User: The target is the ribosomal silencing factor RsfS from Chloroflexota.

Target sequence: MEGQTLVQVHPTSNEQDDPLALAHRILEIFEEKQAEDLLLLDMRPVTLIADYFLISTTTSARQSRAVIDEVATRIKQEMGTHPLGIHGHPESGWVIMDYGSVVVHVFDPERRAYYDLEGLWADAPVVVRVA

Starting antibody Fv, numbered sequentially along each chain: VH: QVQLQESGPGLVKPSETLSVTCTVSGGSISSDMRPWGWIRQPPGKGLEWIGSILALVLPTYNPSLKSRVTISVDTSKNQFSLKLSSVTAADTAVYYCARQRNVRSDGGPGRVFFVFEHWGQGTLVTVSS VL: DIQMTQSPSTLSASVGDSVTITCRASQSISNKLAWYQQKPGKAPKLLIYKASSLQSGVPSRFSGSGSGTEFTLTISSLQPDDFATYYCQQNQGWRITFGQGTKLEIK

Co-folded model of the target and the binder:
């Protein structure tokens, strides 16, 4: 019997149902692109909006754009997944890549200190921290 | 200059969902990474913060309302909205939207200090049978 | 939760007077304190942030002071336009709370 339950259908056989695997893969890409001050937070105990936040720092708009493009390209190629949305701009110093279960933050140093997401969600457990 | 205008239903029945929309003009909500907030004021009473949404996707809610509140953004309409479920007469209030600014503090836990620098005019929502 | 208590609840004064409104936090909030003015039928307006910093466009007869748990808003040389309700506001982390308000009435 088809159609008795509405289930969100993912477009591929990739690991769309494993948010932690997605977060770790993006973190690895950040490391390869030399993004700094990497932080992976478990948001599940503190909010319903996402399972994980992944936060990083880049030192120029050019690096920010390169990191964002690389993440989008490689996650599409390797996991068949696209962001639900990308918000902000590299020139503004804060870009969000919304993968649904994982929300990715790419900051410049000034904006990271200004918004202090780690302080705002200080109750969220830290999964990974890379300086 | 950024301007905000609330639009709401006027009257909502008990147990239903209250919905208010804030329309932003004089600036783009999608290009402005500042927080956008909802505050309410029951008639003759004080101000109560309901929640805010940072960067279009990061809501924070008043713990006393958290289980009933959703804040969302529609960038194509330059709007952000409040939904409050399972309302009672206690939810009768003027509902304000506001643009926030982080003025940063160096003291105490965390450095985040958000103030409400631009407000809409408010819209009254009455919860009544 | 941090409770914000304002005093007095109501204050009567004449044009030209100087008045002081106080806000007390149930625990230290450092300088994370703002003051708002609200006239009947209008939205609140930001006056003071970080306890003592004057918001752009606010007259210098408004001033704020305090740190920790006790804060004051002082209005010198009251003008007719200053008769309104005043609220303090804090946020520590993601939690925002307002005081219950102080109504300043013309005598």
């Amino acid at each position: 019997m088809e159609g008795q339950t509405l289930v969100q259908v993912h477009p591929t056989s990739n690991e769309q149902d494993d948010p932690l695997a997605l977060a770790h893969r993006i973190l690895e890409i950040f490391e390869e692109k030399q993004a700094e001050d990497l932080l992976l937070l478990d948001m599940r105990p503190v909010t319903l909006i996402a399972d994980y936040f992944l936060i990083s720092t880049t030192t120029s708009a050019r690096q920010s754009r390169a990191v964002i493009d690389e993440v989008a390209t490689r996650i599409k190629q390797e996991m068949g997944t696209h962001p639900l949305g990308i918000h902000g701009h590299p020139e503004s110093g804060w870009v969000i890549m919304d993968y649904g279960s994982v929300v990715v933050h790419v900051f410049d140093p000034e904006r990271r200190a200004y918004y202090d997401l780690e302080g705002l969600w200080a109750d969220a457990p830290v999964v990974v921290r890379v300086a | 200059q950024v301007q905000l205008q609330e639009s709401g239903p006027g009257l909502v029945k008990p147990s239903e969902t209250l919905s208010v929309t804030c329309t932003v003009s004089g600036g783009s909500i999608s290009s402005d990474m500042r927080p956008w907030g909802w505050i309410r004021q029951p008639p003759g009473k004080g101000l109560e913060w309901i929640g805010s949404i940072l960067a279009l996707v990061l809501p924070t809610y008043n713990p006393s309302l958290k289980s009933r509140v959703t804040i969302s953004v529609d960038t194509s309409k330059n709007q952000f909205s409040l939904k409050l479920s399972s309302v009672t007469a206690a939810d009768t209030a003027v509902y304000y939207c506001a643009r926030q600014r982080n003025v940063r503090s160096d003291g105490g836990p965390g450095r985040v200090f958000f103030v409400f620098e631009h407000w809409g005019q408010g819209t009254l929502v009455t919860v009544s049978s | 939760d941090i409770q914000m208590t304002q005093s007095p609840s109501t204050l009567s004064a004449s044009v030209g007077d100087s008045v002081t409104i106080t806000c007390r936090a149930s625990q230290s909030i450092s300088n994370k304190l703002a003051w708002y003015q609200q006239k009947p039928g209008k939205a609140p307006k930001l006056l003071i942030y970080k306890a003592s910093s004057l918001q752009s466009g606010v007259p210098s007869r408004f001033s704020g002071s305090g740190s920790g748990t006790e804060f004051t808003l002082t209005i010198s040389s009251l003008q007719p336009d200053d008769f309104a309700t005043y609220y303090c506001q804090q946020n520590q982390g993601w939690r925002i709370t307002f005081g219950q308000g102080t109504k300043l009435e013309i005598k």

Expert: Every structure and binding effect described here is computed rather than measured.

User: The first candidate changes heavy-chain Met33 to Tyr in CDR-H1. The methionine rests against target Trp94, and its backbone hydrogen-bonds to target Tyr115. Would this be a step backward?

Expert: No, a predicted step forward, and it becomes the current lead. Tyr33 contacts target Ser92, Trp94 and Tyr115 and hydrogen-bonds to the Trp94 backbone, although heavy-chain Leu58 loses target Phe53. A ring with a hydroxyl probably suits this patch by pairing aromatic contact with a polar anchor.

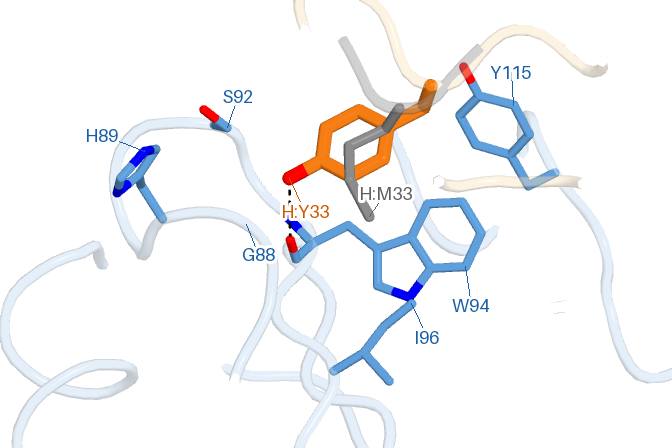
Heavy-chain Met33 to Tyr near target Ser92, Trp94 and Tyr115, with the old side chain gray, the new one orange and target residues blue. Here and below, any dashes link polar atoms that lie close in one sampled model; only those that persist from model to model count as bonds in the text.

User: In CDR-H2, heavy-chain Pro59 lies against target Ile49. Is Pro59 to Val an upgrade over the current lead?

Expert: No, it's a large predicted downgrade, and no reliable bound arrangement emerges. Valine is also small and nonpolar, so the missing ingredient may be proline's restraint on the backbone.

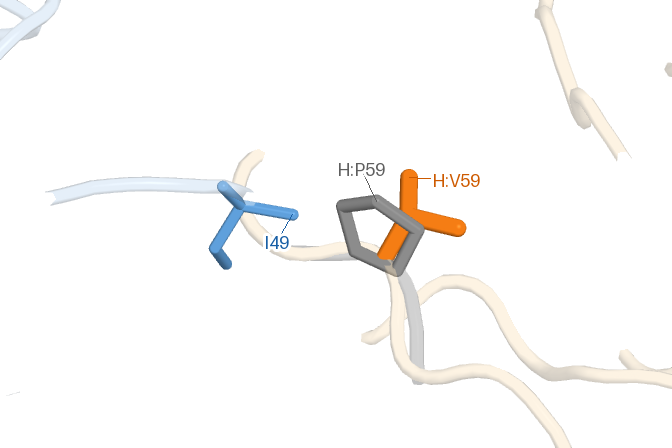
Heavy-chain Pro59 to Val beside target Ile49, overlaid on the earlier pose.

User: Heavy-chain Leu58 sits against target Trp94, Ile96 and His105. Claim: Leu58 to Phe makes a better binder than the current lead. Agree or disagree?

Expert: Disagree; it is predicted to bind far worse. Phe58 finds no lasting contact, the antibody shifts, and heavy-chain Tyr33 leaves target Trp94 while picking up target Arg111. A flat, rigid ring may fit these target strands less well than branched leucine.

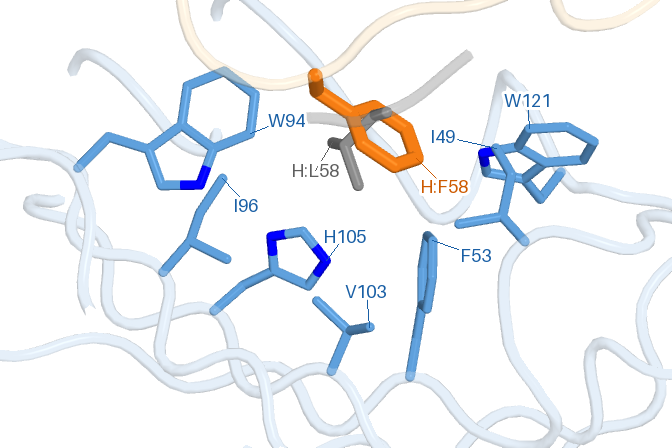
Heavy-chain Leu58 to Phe near target Trp94, Ile96 and His105.

User: Heavy-chain Ala55, in the same loop, touches target Trp94. Verdict on Ala55 to Val?

Expert: Strongly detrimental in the prediction, with no dependable placement of the antibody. There may be room for little more than a methyl group against the tryptophan.

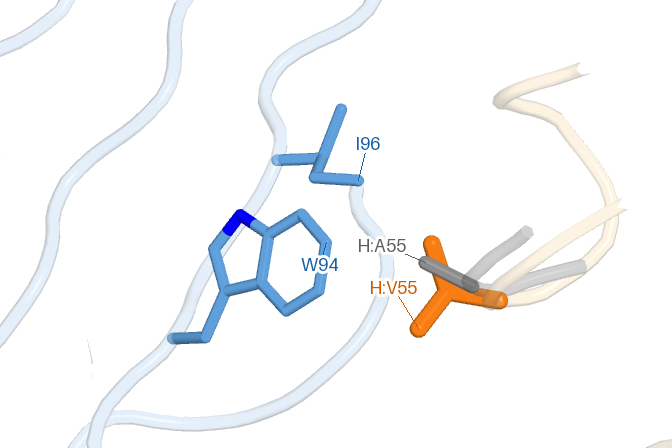
Heavy-chain Ala55 to Val near target Trp94 and Ile96.

User: Back to heavy-chain Leu58, on target Trp94, Ile96 and His105. Would Leu58 to Trp be a step backward?

Expert: Yes, predicted binding worsens. Trp58 keeps those partners and adds target Phe53, but the antibody moves, and heavy-chain Tyr33 trades target Ser92 and Trp94 for Glu110, Arg111 and Tyr114. Accommodating the ring seems to cost Tyr33 its anchor. Size alone isn't the explanation, since the smaller phenylalanine fares worse.

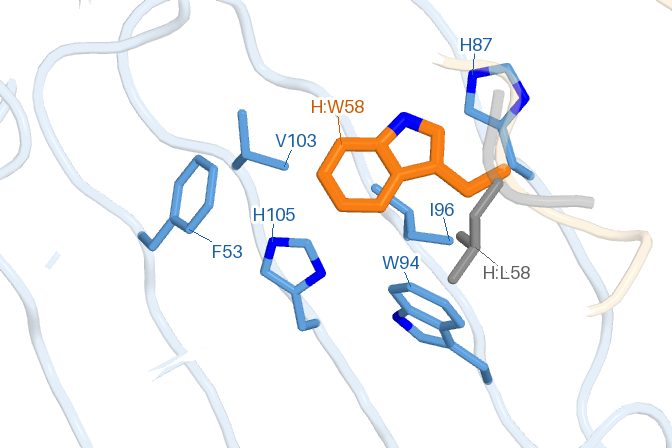
Heavy-chain Leu58 to Trp near target Phe53, Trp94, Ile96 and His105, with the old binder overlaid on the new pose.

User: In CDR-H3, heavy-chain Asn102 lies against target Tyr114 and hydrogen-bonds to its backbone. Is Asn102 to Leu an upgrade?

Expert: Yes, it's a predicted upgrade, and the current lead now carries Tyr33 and Leu102. The leucine contacts both target Tyr114 and Tyr115. Elsewhere, heavy-chain Val112 gains target Leu120, while light-chain Trp94 loses a backbone hydrogen bond to that residue. Nonpolar contact with the tyrosine rings likely outweighs the asparagine's hydrogen bond.

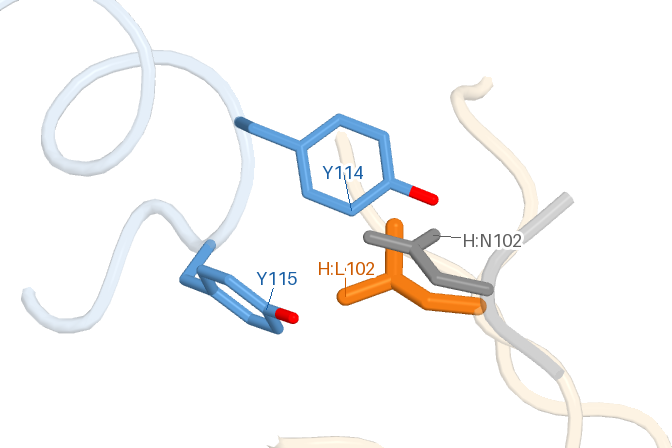
Heavy-chain Asn102 to Leu beside target Tyr114 and Tyr115.

User: Heavy-chain Pro59 still rests on target Ile49. Claim: Pro59 to Phe binds better than the current lead. Agree or disagree?

Expert: Disagree; its computed binding is much worse. The antibody shifts, and Phe59 only grazes Ile49. As with valine, another hydrophobic side chain apparently cannot replace the loop shape that proline provides.

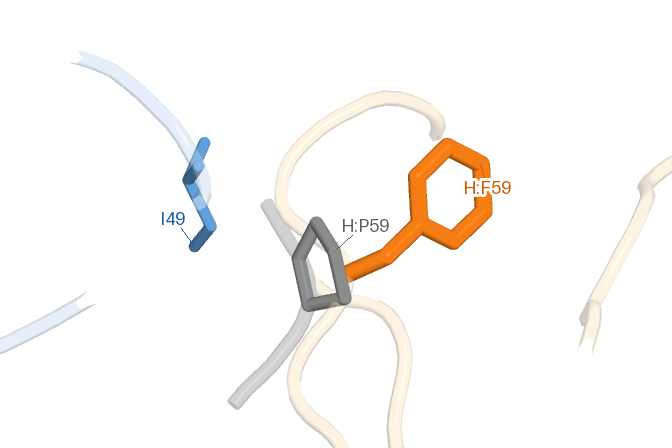
Heavy-chain Pro59 to Phe beside target Ile49.

User: Heavy-chain Val57 contacts target His87 and Ile96, and its neighbor Leu58 contacts target Trp94, Ile96 and His105. Verdict on Val57 to Pro together with Leu58 to Pro?

Expert: Strongly detrimental by prediction, and the complex cannot be placed with confidence. Consecutive prolines may distort CDR-H2 while removing useful side chains, though neither substitution can be blamed individually.

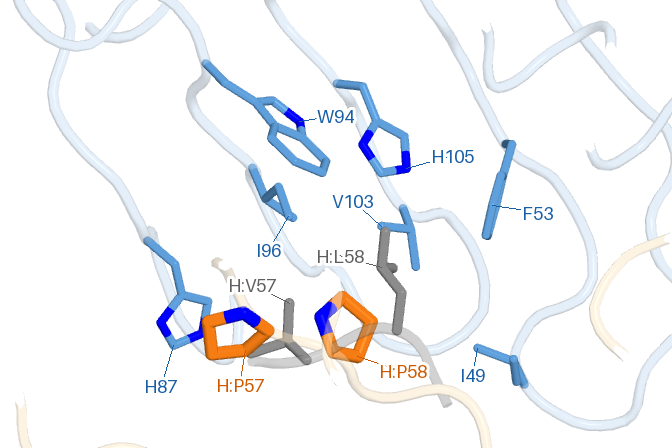
Heavy-chain Val57 to Pro and Leu58 to Pro near target His87, Trp94, Ile96 and His105.

User: The next candidate combines heavy-chain Leu58 to Trp with Pro59 to Val. The leucine meets target Trp94, Ile96 and His105, and the proline meets target Ile49. Would the pair be a step backward?

Expert: Yes, predicted binding worsens sharply. In a shifted pose, Trp58 lies on target His87 and Ile96, Val59 has no stable partner, and heavy-chain Tyr33 loses its hydrogen bonds to target Ser92 and Trp94. Each substitution is unfavorable alone, and neither appears to compensate for the other.

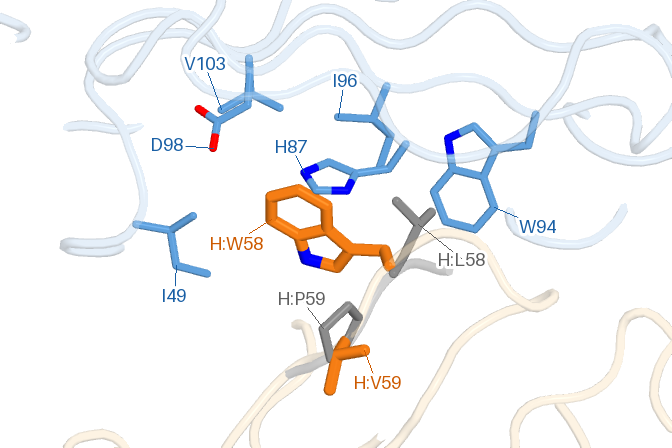
Heavy-chain Leu58 to Trp and Pro59 to Val near target Ile49, His87, Trp94 and Ile96, with the old binder overlaid on the new pose.

User: Heavy-chain Arg104, in CDR-H3, lies against target Tyr114 and hydrogen-bonds to the backbones of target Ala113 and Tyr114. Is Arg104 to Glu an upgrade?

Expert: No, it's a major downgrade in the model. Glu104 makes no persistent contact. The likely reason is that glutamate cannot donate hydrogen bonds to backbone carbonyls, and nearby target Asp116 may also repel it.

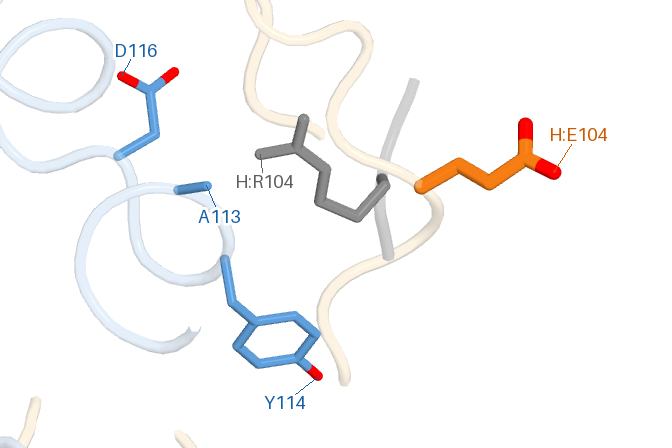
Heavy-chain Arg104 to Glu near target Ala113, Tyr114 and Asp116.

User: Heavy-chain Tyr33 contacts target Ser92, Trp94 and Tyr115, hydrogen-bonding to Ser92 and the Trp94 backbone. Claim: Tyr33 to Leu is the better binder. Agree or disagree?

Expert: Disagree; it is expected to bind far worse, and no trustworthy pose is found. Leucine lacks both ring and hydroxyl, and it is shorter and less flexible than the original methionine, so reach may matter too.

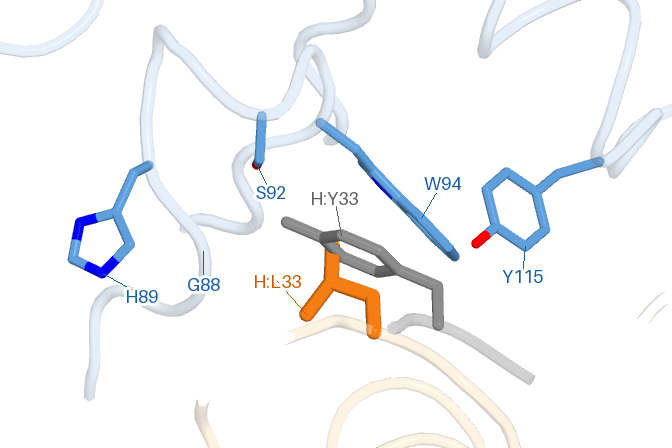
Heavy-chain Tyr33 to Leu near target Ser92, Trp94 and Tyr115.

User: Heavy-chain Arg104 bonds to the target backbone at Ala113 and Tyr114, while light-chain Trp94, in CDR-L3, lies against target Leu120 and Trp121. Verdict on heavy-chain Arg104 to His with light-chain Trp94 to Asn?

Expert: Beneficial in the prediction, so both join the current lead. His104 keeps the contact and backbone hydrogen bond with target Tyr114, but not the bond to Ala113. Asn94 gives up target Trp121, stays against Leu120 and forms a backbone-to-backbone hydrogen bond with it. Histidine can still act as a donor, and the smaller asparagine may let CDR-L3 settle closer, but the credit cannot be divided between them.

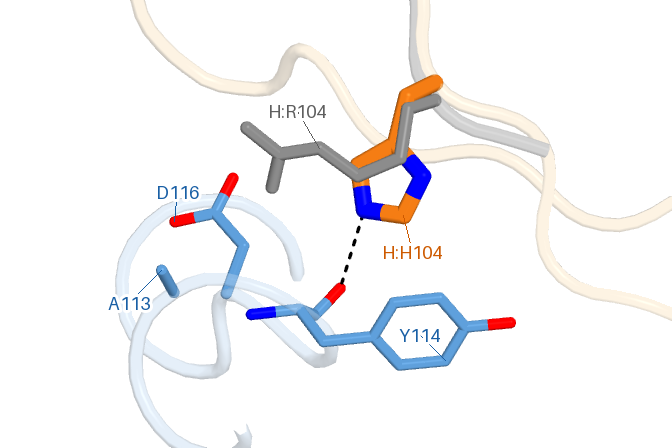
Heavy-chain Arg104 to His near target Ala113, Tyr114 and Asp116.

User: Heavy-chain Arg34, in CDR-H1, only brushes target Tyr115. Would Arg34 to Asp be a step backward?

Expert: No, the prediction is more like standing still, and the current lead keeps arginine. Asp34 skims target Tyr114 and Tyr115, and heavy-chain Tyr33 loses some contact with target Ser92. Tolerance of a charge reversal suggests a peripheral position.

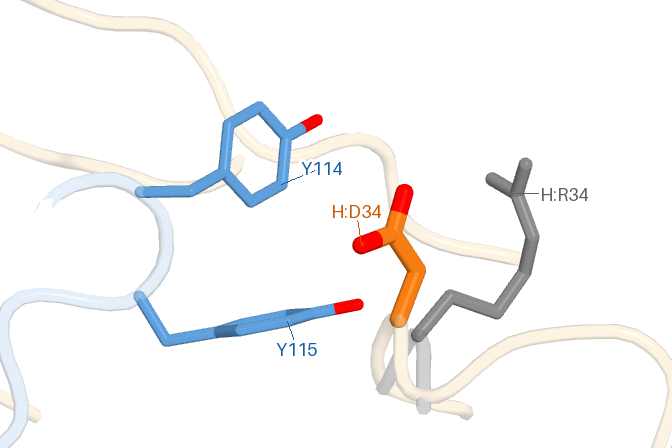
Heavy-chain Arg34 to Asp near target Tyr114 and Tyr115.

User: Heavy-chain Thr60, in CDR-H2, leans on target Trp121. Is Thr60 to Ser an upgrade?

Expert: No, it's a predicted sideways move and is not carried forward. Ser60 makes only faint contact with Trp121, so threonine's methyl group probably contributes little.

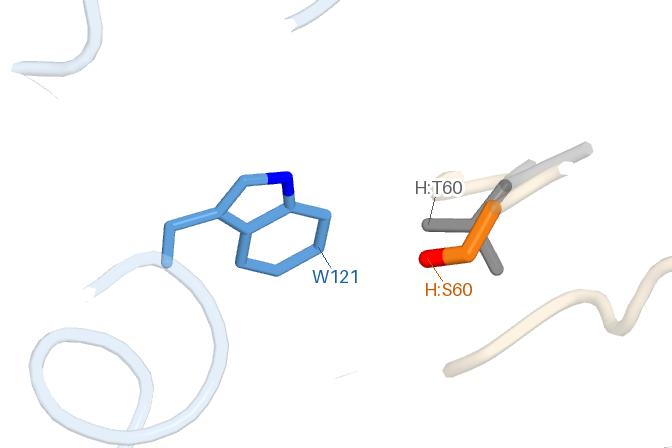
Heavy-chain Thr60 to Ser beside target Trp121.

User: Heavy-chain Gly110, in CDR-H3, just skirts target Asp116 and Gly119. Claim: Gly110 to Lys binds better than the current lead. Agree or disagree?

Expert: Disagree; modelled binding is worse. Lys110 lies against target Ala122 rather than pairing with Asp116. That contact doesn't explain the loss, though the loop may need glycine's flexibility.

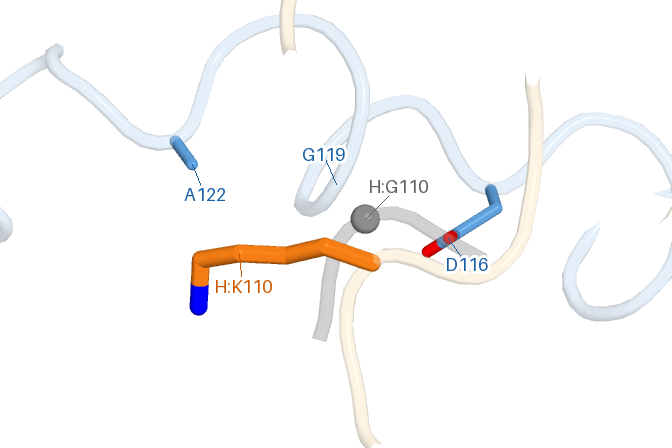
Heavy-chain Gly110 to Lys near target Asp116, Gly119 and Ala122.

User: Heavy-chain Glu117, also in CDR-H3, has no consistent contact with the target. Verdict on Glu117 to Asp?

Expert: Neutral by prediction, so glutamate stays. Asp117 is also out of contact, though heavy-chain Tyr33 picks up target Gly88. Shortening an acidic side chain away from the interface plausibly changes little.

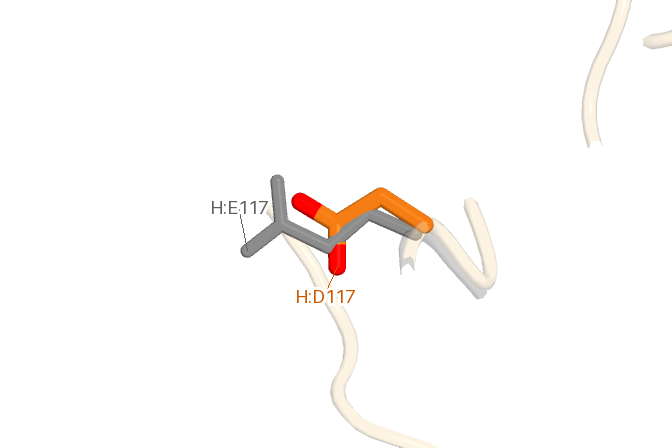
Heavy-chain Glu117 to Asp, with no target residue close enough to show.

User: Heavy-chain Leu58 remains against target Trp94, Ile96 and His105. Would Leu58 to Arg be a step backward?

Expert: Yes, predicted binding worsens greatly. Arg58 turns toward target Ile49 and Gly100 and hydrogen-bonds to their backbones, while heavy-chain Val57 loses target His87 and Pro59 loses Ile49. The charged side chain seems to abandon a largely nonpolar site and unsettle its neighbors.

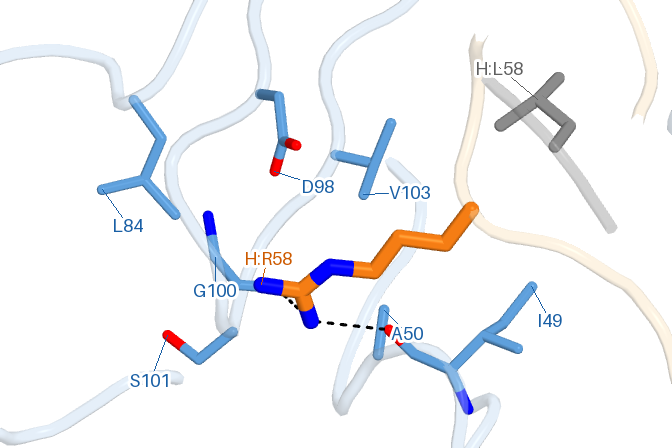
Heavy-chain Leu58 to Arg near target Ile49 and Gly100.

User: Which design comes out best overall?

Expert: It is the one with heavy-chain Met33 to Tyr, Asn102 to Leu and Arg104 to His, plus light-chain Trp94 to Asn. It is predicted to bind far better than the starting antibody, with a confidently modelled interface.

Its sequence: VH: QVQLQESGPGLVKPSETLSVTCTVSGGSISSDYRPWGWIRQPPGKGLEWIGSILALVLPTYNPSLKSRVTISVDTSKNQFSLKLSSVTAADTAVYYCARQRLVHSDGGPGRVFFVFEHWGQGTLVTVSS VL: DIQMTQSPSTLSASVGDSVTITCRASQSISNKLAWYQQKPGKAPKLLIYKASSLQSGVPSRFSGSGSGTEFTLTISSLQPDDFATYYCQQNQGNRITFGQGTKLEIK

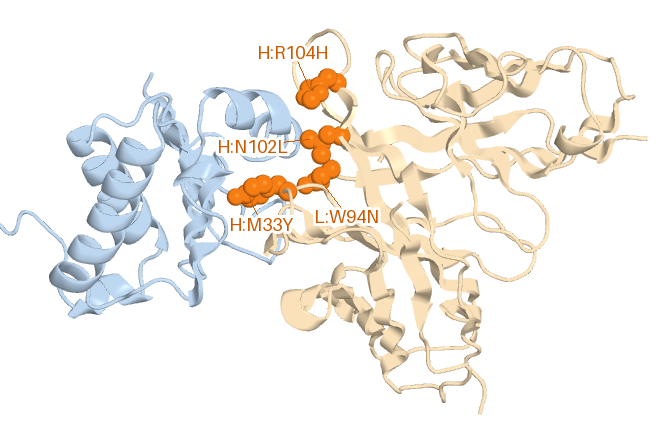
The whole final complex, with the target pale blue, the binder pale orange and the side chains that differ from the start as orange spheres.

User: What does this target want from a binder?

Expert: The predictions favor a closely fitted, nonpolar CDR-H2 against target Ile49, His87, Trp94, Ile96 and His105. That means small heavy-chain Ala55, branched Val57 and Leu58, and rigid Pro59. Beside them, heavy-chain position 33 does best with tyrosine, which offers ring contact and hydrogen bonds around target Ser92, Trp94 and Tyr115.

At target Tyr114 and Tyr115, they favor a hydrophobic leucine at heavy-chain 102 and a hydrogen-bond donor such as histidine at 104. Target Leu120 is held by heavy-chain Val112 and Phe114 and by light-chain Asn94, whose benefit is seen only together with His104. Heavy-chain 34, 60 and 117 tolerate the substitutions tried.

On the heavy chain, the predictions argue against leucine at 33, extra bulk at 55, aromatic rings or arginine at 58, paired prolines at 57 and 58, replacing Pro59, glutamate at 104 and lysine at 110. They favor new contacts that leave the existing anchors in place over those that displace them.